User: What chemical problem does this site on a bacterial nucleotidyltransferase pose for a nanobody?

Reply: The surface is helical, with small alanines and valines lying near polar and charged side chains. A binder has to cover the greasy parts without burying polar groups that lack partners. None of these binders has been made or tested, so every structure and binding effect is a prediction.

User: Here is the target: MTEDIRWKQRFHNYTNALQTLTEAVELGQQRPLTKLEKQGLIQGFEFTHELGWNVLKDYLESKGFTGIIGSRDTTRLAFKNALVADGDVWMDMIKDRNQTSHTYNLDVAERIAQDILQRFYPAFVALSATMVALRNAPDPQA

And the starting nanobody: QVQLQESGGGLVQAGGSLRLSCAASGNGVDISTIGWYRQAPGKEREFVAAIIGKGFTLYADSVKGRFTISRDNAKNTVYLQMNSLKPEDTAVYYCASLNSDYWGQGTQVTVSS

Modelled complex:
């Protein structure tokens, strides 16, 4: 019960973060981002990913899973339970997240930005669609 | 309060087309993040399509290439164009705001063989 409420509260924060990230993604779809805008996109990705994998962890705990350690473990279990469709994309988010401290290097920043625009943002939207259905799923045995 | 109202459902032969509408009204109306879901008898509600922000779209694999989601901001309405309909598409279709807990009441789509 308490765990069920927790993931829904975190999901609310996730949707707010995703809305902000959407604005940056839309700008990057229209034109090349400036250096400052690229840093903003990467920060938005970091925040959204942190919330996203914690939504997944909170949800799985609400379903009785225990002993989930960190984002990599969460991602494997989420894929196994069909909460995310492409586990490799979510694993690559972890890889790129670990390299965001190197974005003073313009080639690294550009590579991470392209991953966000092309692969990670669509995966965040897909998670949102999945969790909206789960948030409002009726109990047919009522 | 925000209201979402679906329309455009009905009975159609397999291979046919329908266009569903999701009209939004009320205080603070925002159609920037609308999704379509469907629920067949005895099945769980499933995602169909979403339109986000200025026009990013996402489709379930089962409807890609057959369904198109679009938005008319002047009419405050989101559309789901459904082509090449199959009996498996038979369901109640709901629109929902992905950013909030607002859902329409649903519109029945029945595809006969």
């Amino acid at each position: 019960m308490t765990e069920d409420i927790r993931w829904k509260q975190r999901f609310h924060n996730y949707t707010n973060a995703l809305q902000t990230l959407t604005e940056a993604v839309e700008l990057g779809q229209q034109r090349p981002l400036t250096k400052l805008e690229k840093q903003g996109l990467i920060q938005g990705f970091e925040f959204t990913h942190e919330l996203g994998w914690n939504v997944l962890k909170d949800y799985l705990e609400s379903k009785g899973f225990t002993g989930i350690i960190g984002s990599r473990d969460t991602t494997r279990l989420a894929f196994k339970n069909a909460l995310v469709a492409d586990g490799d994309v979510w694993m690559d988010m972890i890889k790129d997240r670990n390299q965001t401290s190197h974005t003073y290097n313009l080639d690294v920043a550009e590579r991470i930005a392209q991953d966000i625009l092309q692969r990670f943002y669509p995966a965040f939207v897909a998670l949102s669609a999945t969790m909206v259905a789960l948030r409002n799923a009726p109990d047919p045995q009522a | 309060q925000v209201q979402l109202q679906e329309s455009g459902g009905g009975l159609v032969q397999a291979g046919g087309s329908l266009r569903l509408s999701c009209a939004a009204s009320g205080n603070g109306v925002d159609i920037s993040t609308i999704g379509w879901y469907r629920q067949a008898p005895g099945k769980e509600r499933e995602f169909v399509a979403a339109i986000i922000g200025k026009g990013f779209t996402l489709y379930a694999d089962s409807v890609k290439g057959r369904f198109t989601i679009s938005r008319d901001n002047a009419k405050n309405t989101v559309y789901l164009q459904m082509n090449s309909l199959k009996p498996e598409d038979t369901a109640v279709y709901y629109c929902a705001s992905l950013n909030s807990d607002y859902w329409g009441q649903g519109t029945q789509v029945t595809v006969s063989s």

Numbering runs sequentially along each chain, not by an antibody scheme. Each round makes swaps in the template, the best binder so far. For the first, try asparagine in place of Lys54, threonine in place of Phe56 and isoleucine in place of Leu58: gain, loss or wash?

Reply: A large predicted loss. In the template's CDR2 loop, Lys54 lies against target Glu26 and hydrogen-bonds to it through the backbone. Phe56 covers target Tyr121, Pro122 and Val125, while Leu58 meets Val125 and Ala126. The variant has no reliable pose. Stripping hydrophobic surface is a plausible cause, but the three swaps cannot be separated.

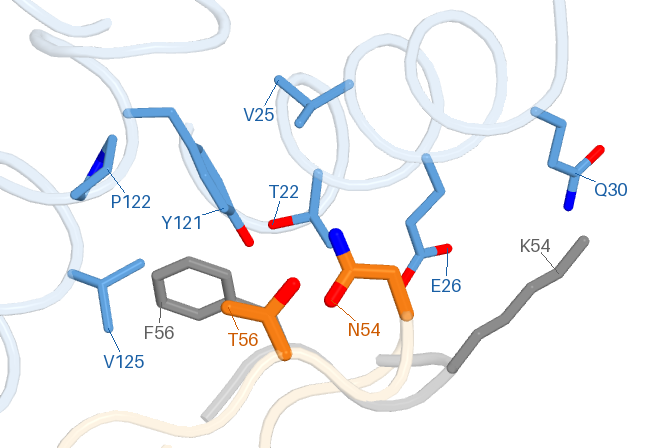
Asn54 and Thr56 overlaid on the template pose near target Glu26, Tyr121 and Val125, with old side chains gray, new ones orange and target residues blue. Only one of the repeated predictions is pictured each time, with dashes for its possible hydrogen bonds; the discussion ignores those that don't recur across predictions.

User: Briefly, what is the binding consequence of histidine in place of Gly53?

Reply: A steep predicted decline. This CDR2 glycine only grazes target Thr22 and Glu26, and with histidine no convincing complex emerges. The loop may lack room for a side chain, or need a backbone shape that glycine adopts easily.

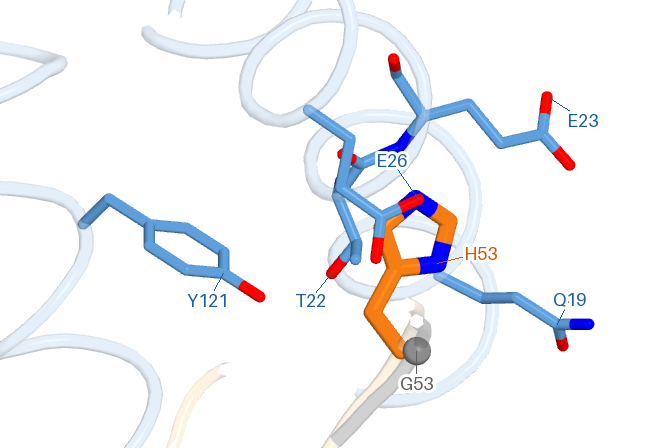
Histidine in place of Gly53, overlaid on the template pose near target Thr22 and Glu26.

User: Does affinity rise or fall with asparagine in place of Gly53, aspartate in place of Phe56 and asparagine in place of Ser97?

Reply: It is predicted to fall sharply, with no dependable pose. Gly53 again acquires a side chain, and a charge replaces the ring covering the target's hydrophobic patch. Ser97, in CDR3, only brushes target Arg135 beforehand. Any of the three could contribute.

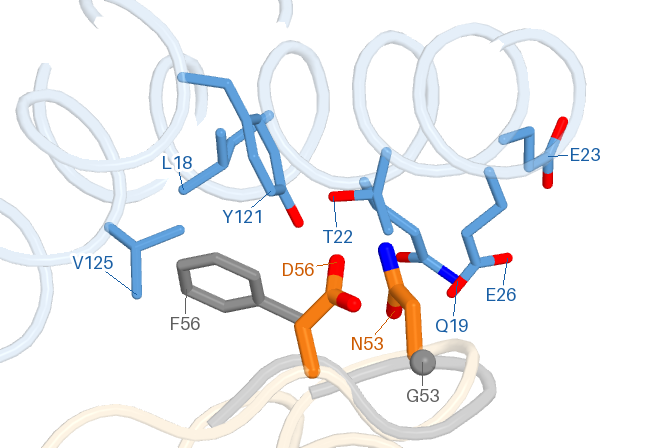
Asp56 and Asn53 overlaid on the template pose near target Thr22, Glu26, Tyr121 and Val125.

User: Does binding get worse or better with tyrosine in place of Lys54?

Reply: Much worse, most likely, and the variant cannot be placed with confidence. Tyrosine could in principle keep the backbone bond to target Glu26, so the side chain seems to matter. A flexible, positive lysine may suit that acidic neighbor better than a neutral replacement.

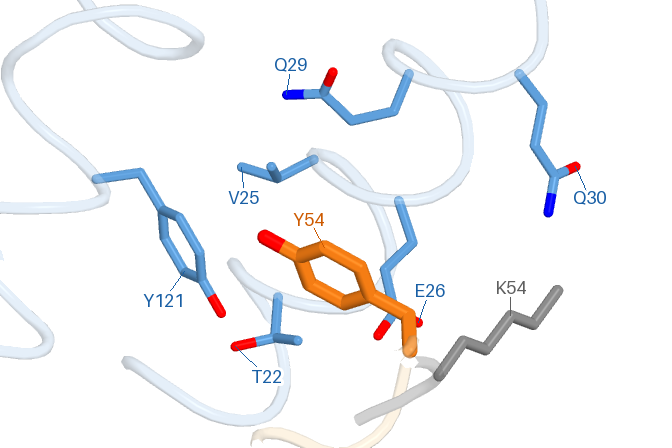
Tyrosine in place of Lys54, overlaid on the template pose near target Glu26, Gln29 and Gln30.

User: Should methionine in place of Phe56 count as a downgrade?

Reply: Yes, a severe predicted downgrade, again without a trustworthy pose. Methionine is hydrophobic too, so greasiness alone appears insufficient. Target Tyr121, Pro122 and Val125 probably favor phenylalanine's flat, rigid face. The starting design remains the template.

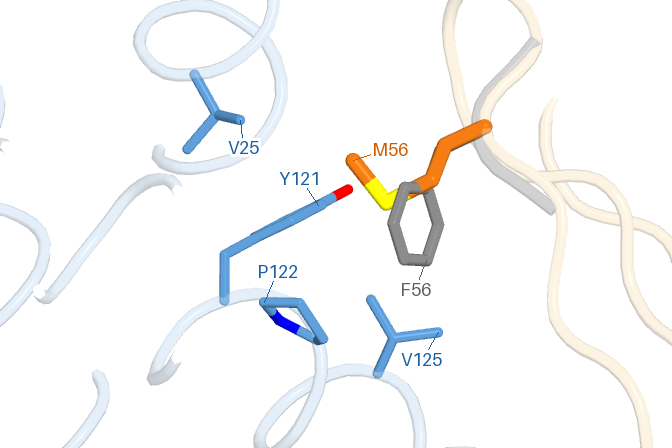
Methionine in place of Phe56, overlaid on the template pose near target Tyr121, Pro122 and Val125.

User: Does phenylalanine in place of Leu98 outperform the template?

Reply: Yes, it is predicted to bind better. In CDR3, leucine reaches only target Val132, whereas phenylalanine also covers Ser128 and Ala129. The backbones of binder residues 97 and 98 gain hydrogen bonds to target Arg135. Those small target side chains plausibly leave room for a broad ring. Phe98 joins the template.

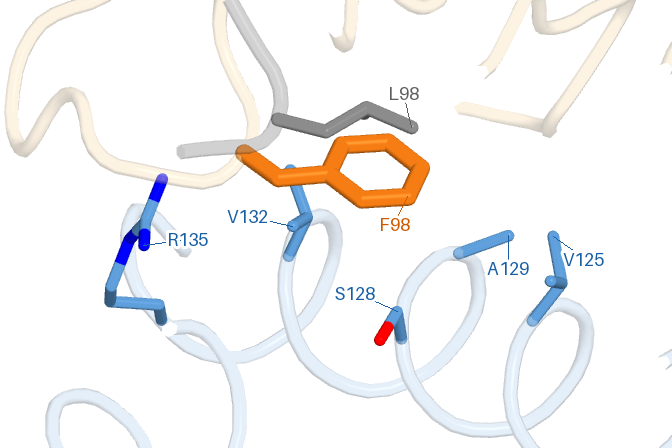
Phenylalanine in place of Leu98, beside target Ser128, Ala129, Val132 and Arg135.

User: Quick check on alanine in place of Thr33: gain, loss or wash?

Reply: A predicted gain. Neither residue at this CDR1 position makes a lasting contact with the target, so contacts do not explain it. An effect on loop shape is possible. Ala33 carries forward.

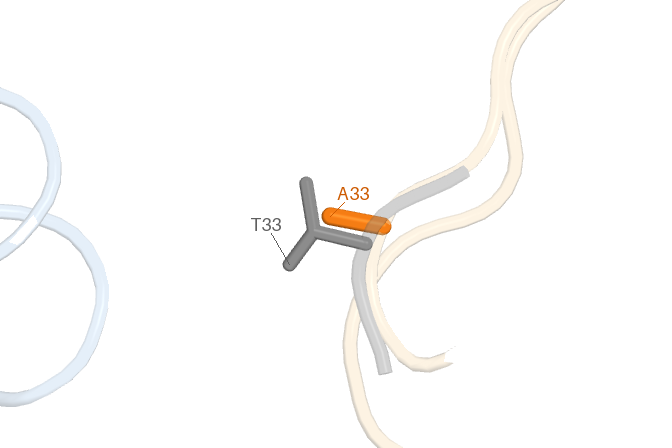
Alanine in place of Thr33, with no target residue close enough to draw.

User: What does phenylalanine in place of Ser97 do?

Reply: A large predicted decline. Ser97 now bonds to target Arg135 through its backbone, and the variant has no credible pose. The serine side chain may support the loop shape that presents this bond, a job a bulky ring could do poorly.

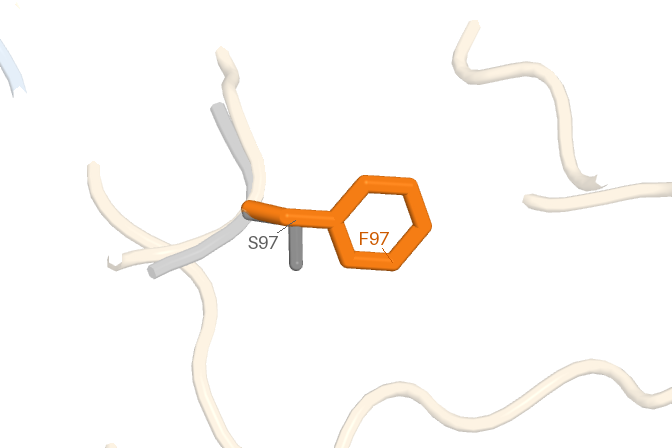
Phenylalanine in place of Ser97, overlaid on the template pose, with no target residue close enough to draw.

User: Is affinity gained or lost with glutamate in place of Phe98?

Reply: Lost, heavily, according to the prediction, and no settled pose remains. Phenylalanine covers target Ser128, Ala129 and Val132. Burying a carboxylate on that mostly nonpolar surface would be costly, and nearby target Arg135 apparently does not compensate.

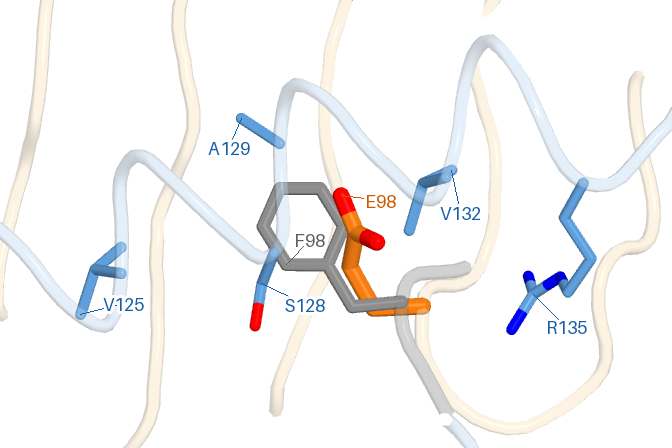
Glutamate in place of Phe98, overlaid on the template pose near target Ser128, Ala129, Val132 and Arg135.

User: Is binding worse or better with glutamate in place of Asp101?

Reply: Most likely neither. This CDR3 aspartate forms a salt bridge with target Arg135, while the longer glutamate merely rests against it. Elsewhere, binder Arg45 picks up contact with target Pro138. Either the bridge is worth little or the new packing offsets its loss. The template keeps Asp101.

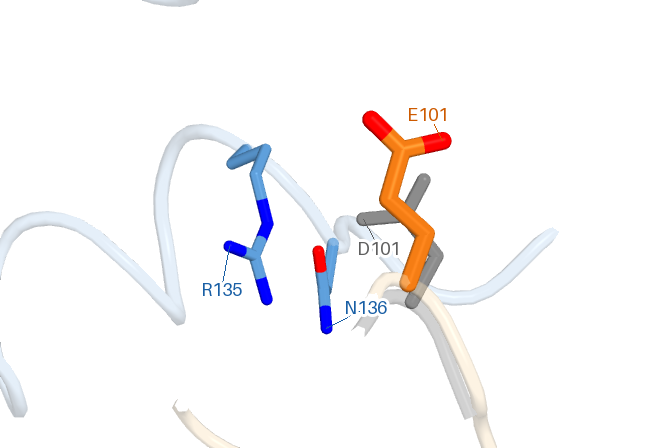
Glutamate in place of Asp101, beside target Arg135 and Asn136.

User: Is it a downgrade to put arginine in place of Gly55, tyrosine in place of Phe56 and leucine in place of Phe98?

Reply: Yes, a major predicted downgrade. Arg55 just skims target Gln29, where glycine had no steady contact, and Tyr56 keeps phenylalanine's partners. Leu98 retreats to target Val132 alone, and Ser97 loses its bond to target Arg135. That reverses the earlier gain at 98, though the other swaps may add to the cost.

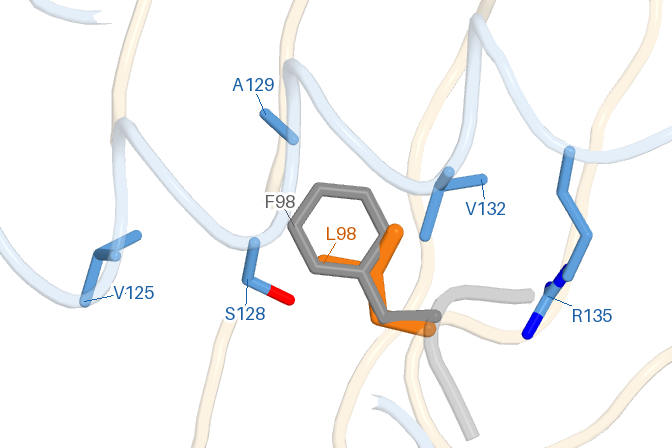
Leucine in place of Phe98, beside target Ser128, Ala129, Val132 and Arg135.

User: Does arginine in place of Ile52 outperform the template?

Reply: No, it is predicted to underperform badly. This CDR2 isoleucine packs against target Val125. Arginine gives that up to reach target Leu18 and hydrogen-bond to Gln19 and Thr22. The new bonds may not repay the lost packing and the cost of partly burying a charge.

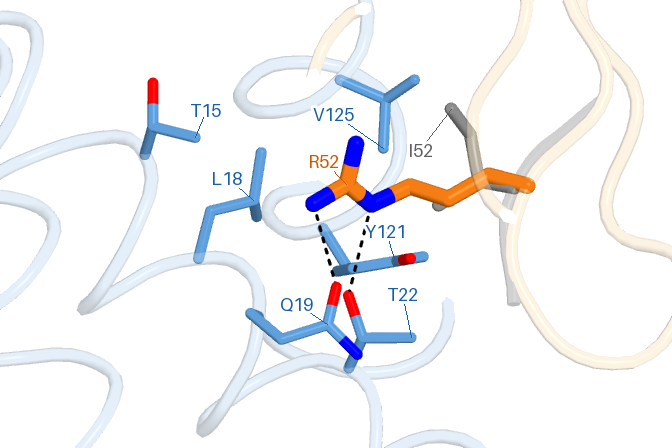
Arginine in place of Ile52, beside target Leu18, Gln19, Thr22 and Val125.

User: Gain, loss or wash for tyrosine in place of Leu58, glycine in place of Ser97 and arginine in place of Ser100?

Reply: A large predicted loss. The binder shifts on the target, and none of the new residues holds a steady contact. Leu58's packing on target Val125 and Ala126 disappears, as do the backbone bonds from 97 and 100 to target Arg135. Both CDR2 and CDR3 lose footholds, so no single swap can be blamed.

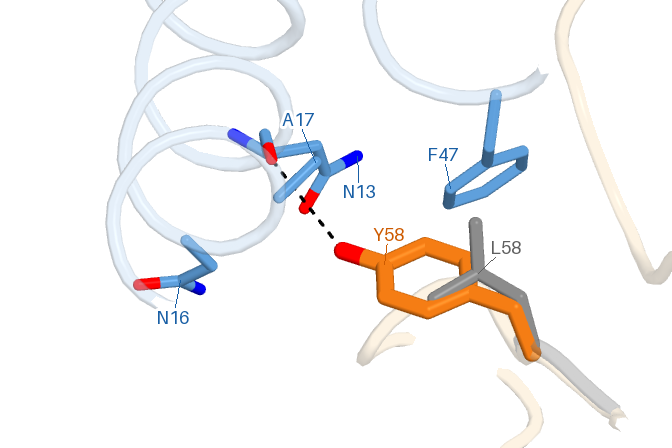
Tyrosine in place of Leu58, with the template overlaid on the variant's pose, near target Asn13, Asn16, Ala17 and Phe47.

User: Sum up the effect of glutamine in place of Ile52, serine in place of Gly55 and proline in place of Asp101.

Reply: A predicted improvement. Gln52 keeps the contact with target Val125, adds Leu18 and hydrogen-bonds to Thr22. Ser55 lightly touches target Glu26, and Pro101 gives up the salt bridge, only grazing target Arg135 and Asn136. In CDR1, binder Asp30 and Ser32 gain hydrogen bonds to target Gln19.

Unlike arginine, glutamine reaches the polar region while staying neutral and keeping the valine contact. That may help, but the credit belongs to the set, and all three swaps enter the template.

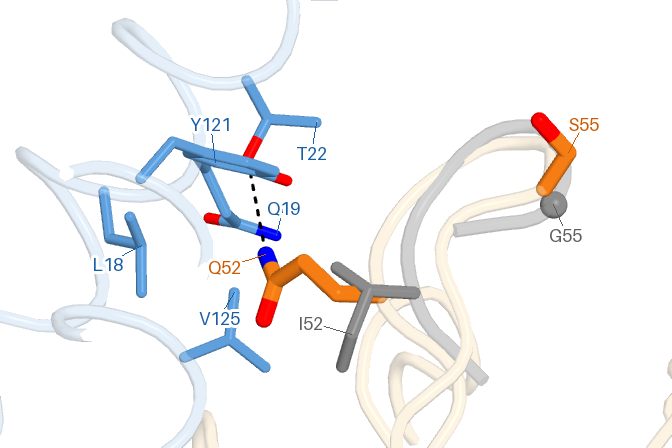
Gln52 and Ser55, with target Leu18, Gln19, Thr22, Tyr121 and Val125.

User: Does glycine in place of Ser100 gain or lose affinity?

Reply: Neither; predicted affinity is about the same. This CDR3 position bonds to target Arg135 through its backbone, and glycine does likewise, suggesting that the hydroxyl is dispensable. The template keeps Ser100.

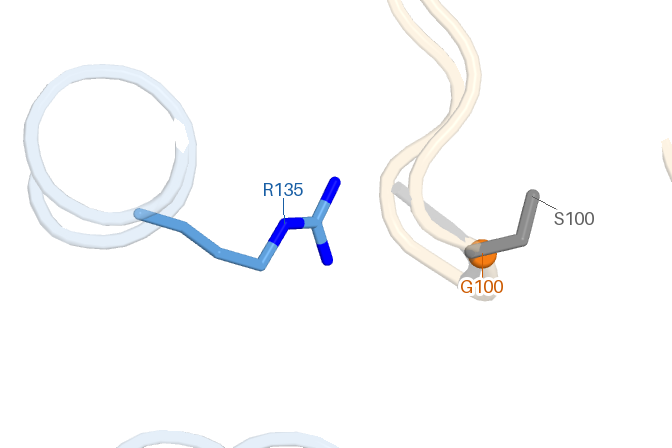
Glycine in place of Ser100, beside target Arg135.

User: Worse or better with asparagine in place of Ala96?

Reply: Most likely neither. At the base of CDR3, alanine scarcely reaches target Val132, while asparagine packs against it and hydrogen-bonds to target Arg135. Pulling the amide out of water may cost what those contacts earn. Ala96 stays.

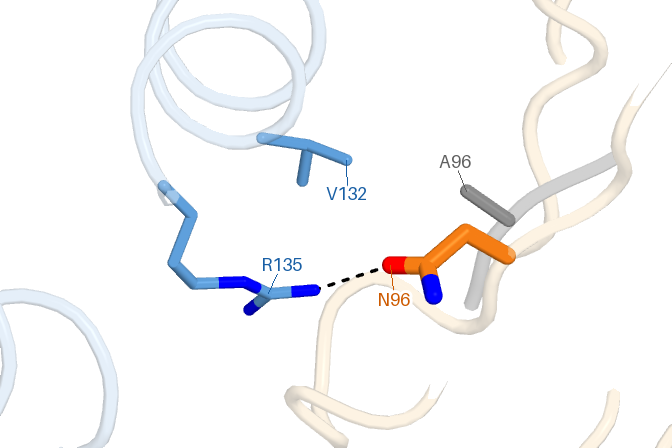
Asparagine in place of Ala96, beside target Val132 and Arg135.

User: Would histidine in place of Pro101 be a downgrade?

Reply: No, essentially a lateral move in predicted binding. Both residues only brush target Arg135 and Asn136. Together with the glutamate result, this suggests a tolerant position at the rim. Pro101 stays.

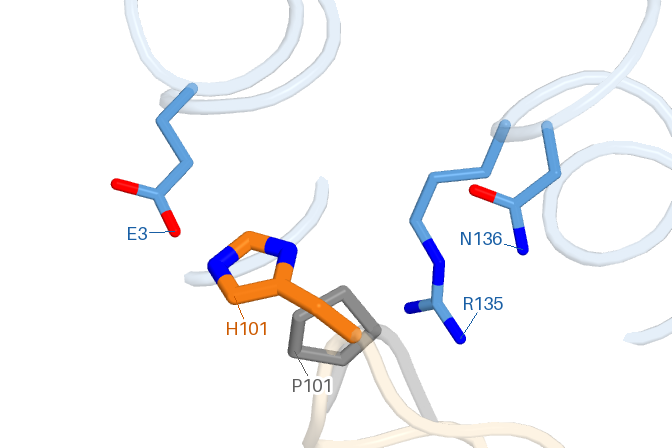
Histidine in place of Pro101, near target Glu3, Arg135 and Asn136.

User: Which design is best overall?

Reply: The one carrying Ala33, Gln52, Ser55, Phe98 and Pro101. It has a confidently modelled interface and is predicted to bind far better than the start: QVQLQESGGGLVQAGGSLRLSCAASGNGVDISAIGWYRQAPGKEREFVAAIQGKSFTLYADSVKGRFTISRDNAKNTVYLQMNSLKPEDTAVYYCASFNSPYWGQGTQVTVSS

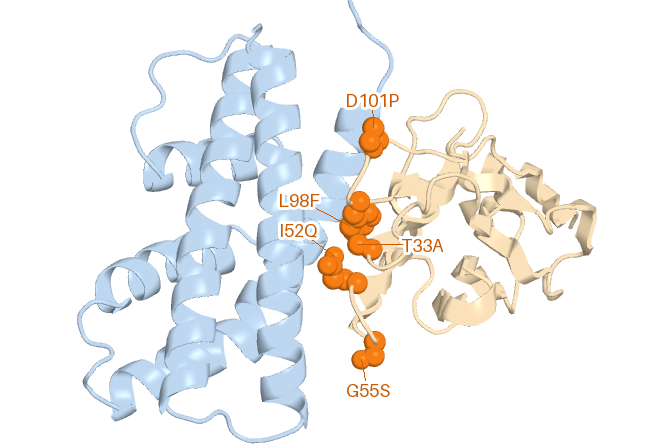
The final complex, with the target pale blue, the binder pale orange and side chains that differ from the start as orange spheres.

User: What does this target want from a binder?

Reply: The predictions favor hydrophobic cover along the target helix from Tyr121 to Ala133. Binder Phe56 and Phe98 supply flat rings, with Leu58 alongside. Framework Tyr37, Phe47 and Trp103 also pack there, and Tyr37 bonds to the backbone of target Ala129, though these three are never varied.

Around that core, they favor well-placed polar partners. Binder Gln52 bonds to target Thr22 while retaining Val125, Asp30 and Ser32 meet target Gln19, and Lys54 lies against target Glu26. The CDR3 backbone holds target Arg135 from positions 97, 98 and 100, and target His12 from Asn99. Binder Gly53 and Ser97 are best kept, and alanine is preferred to threonine at 33.

They disfavor glutamate at 98, arginine at 52, methionine at 56 and bulky rings at 53, 54 or 97. Positions 96, 100 and 101 accept some change, but neither an extra hydrogen bond nor a salt bridge to target Arg135 guarantees better predicted binding.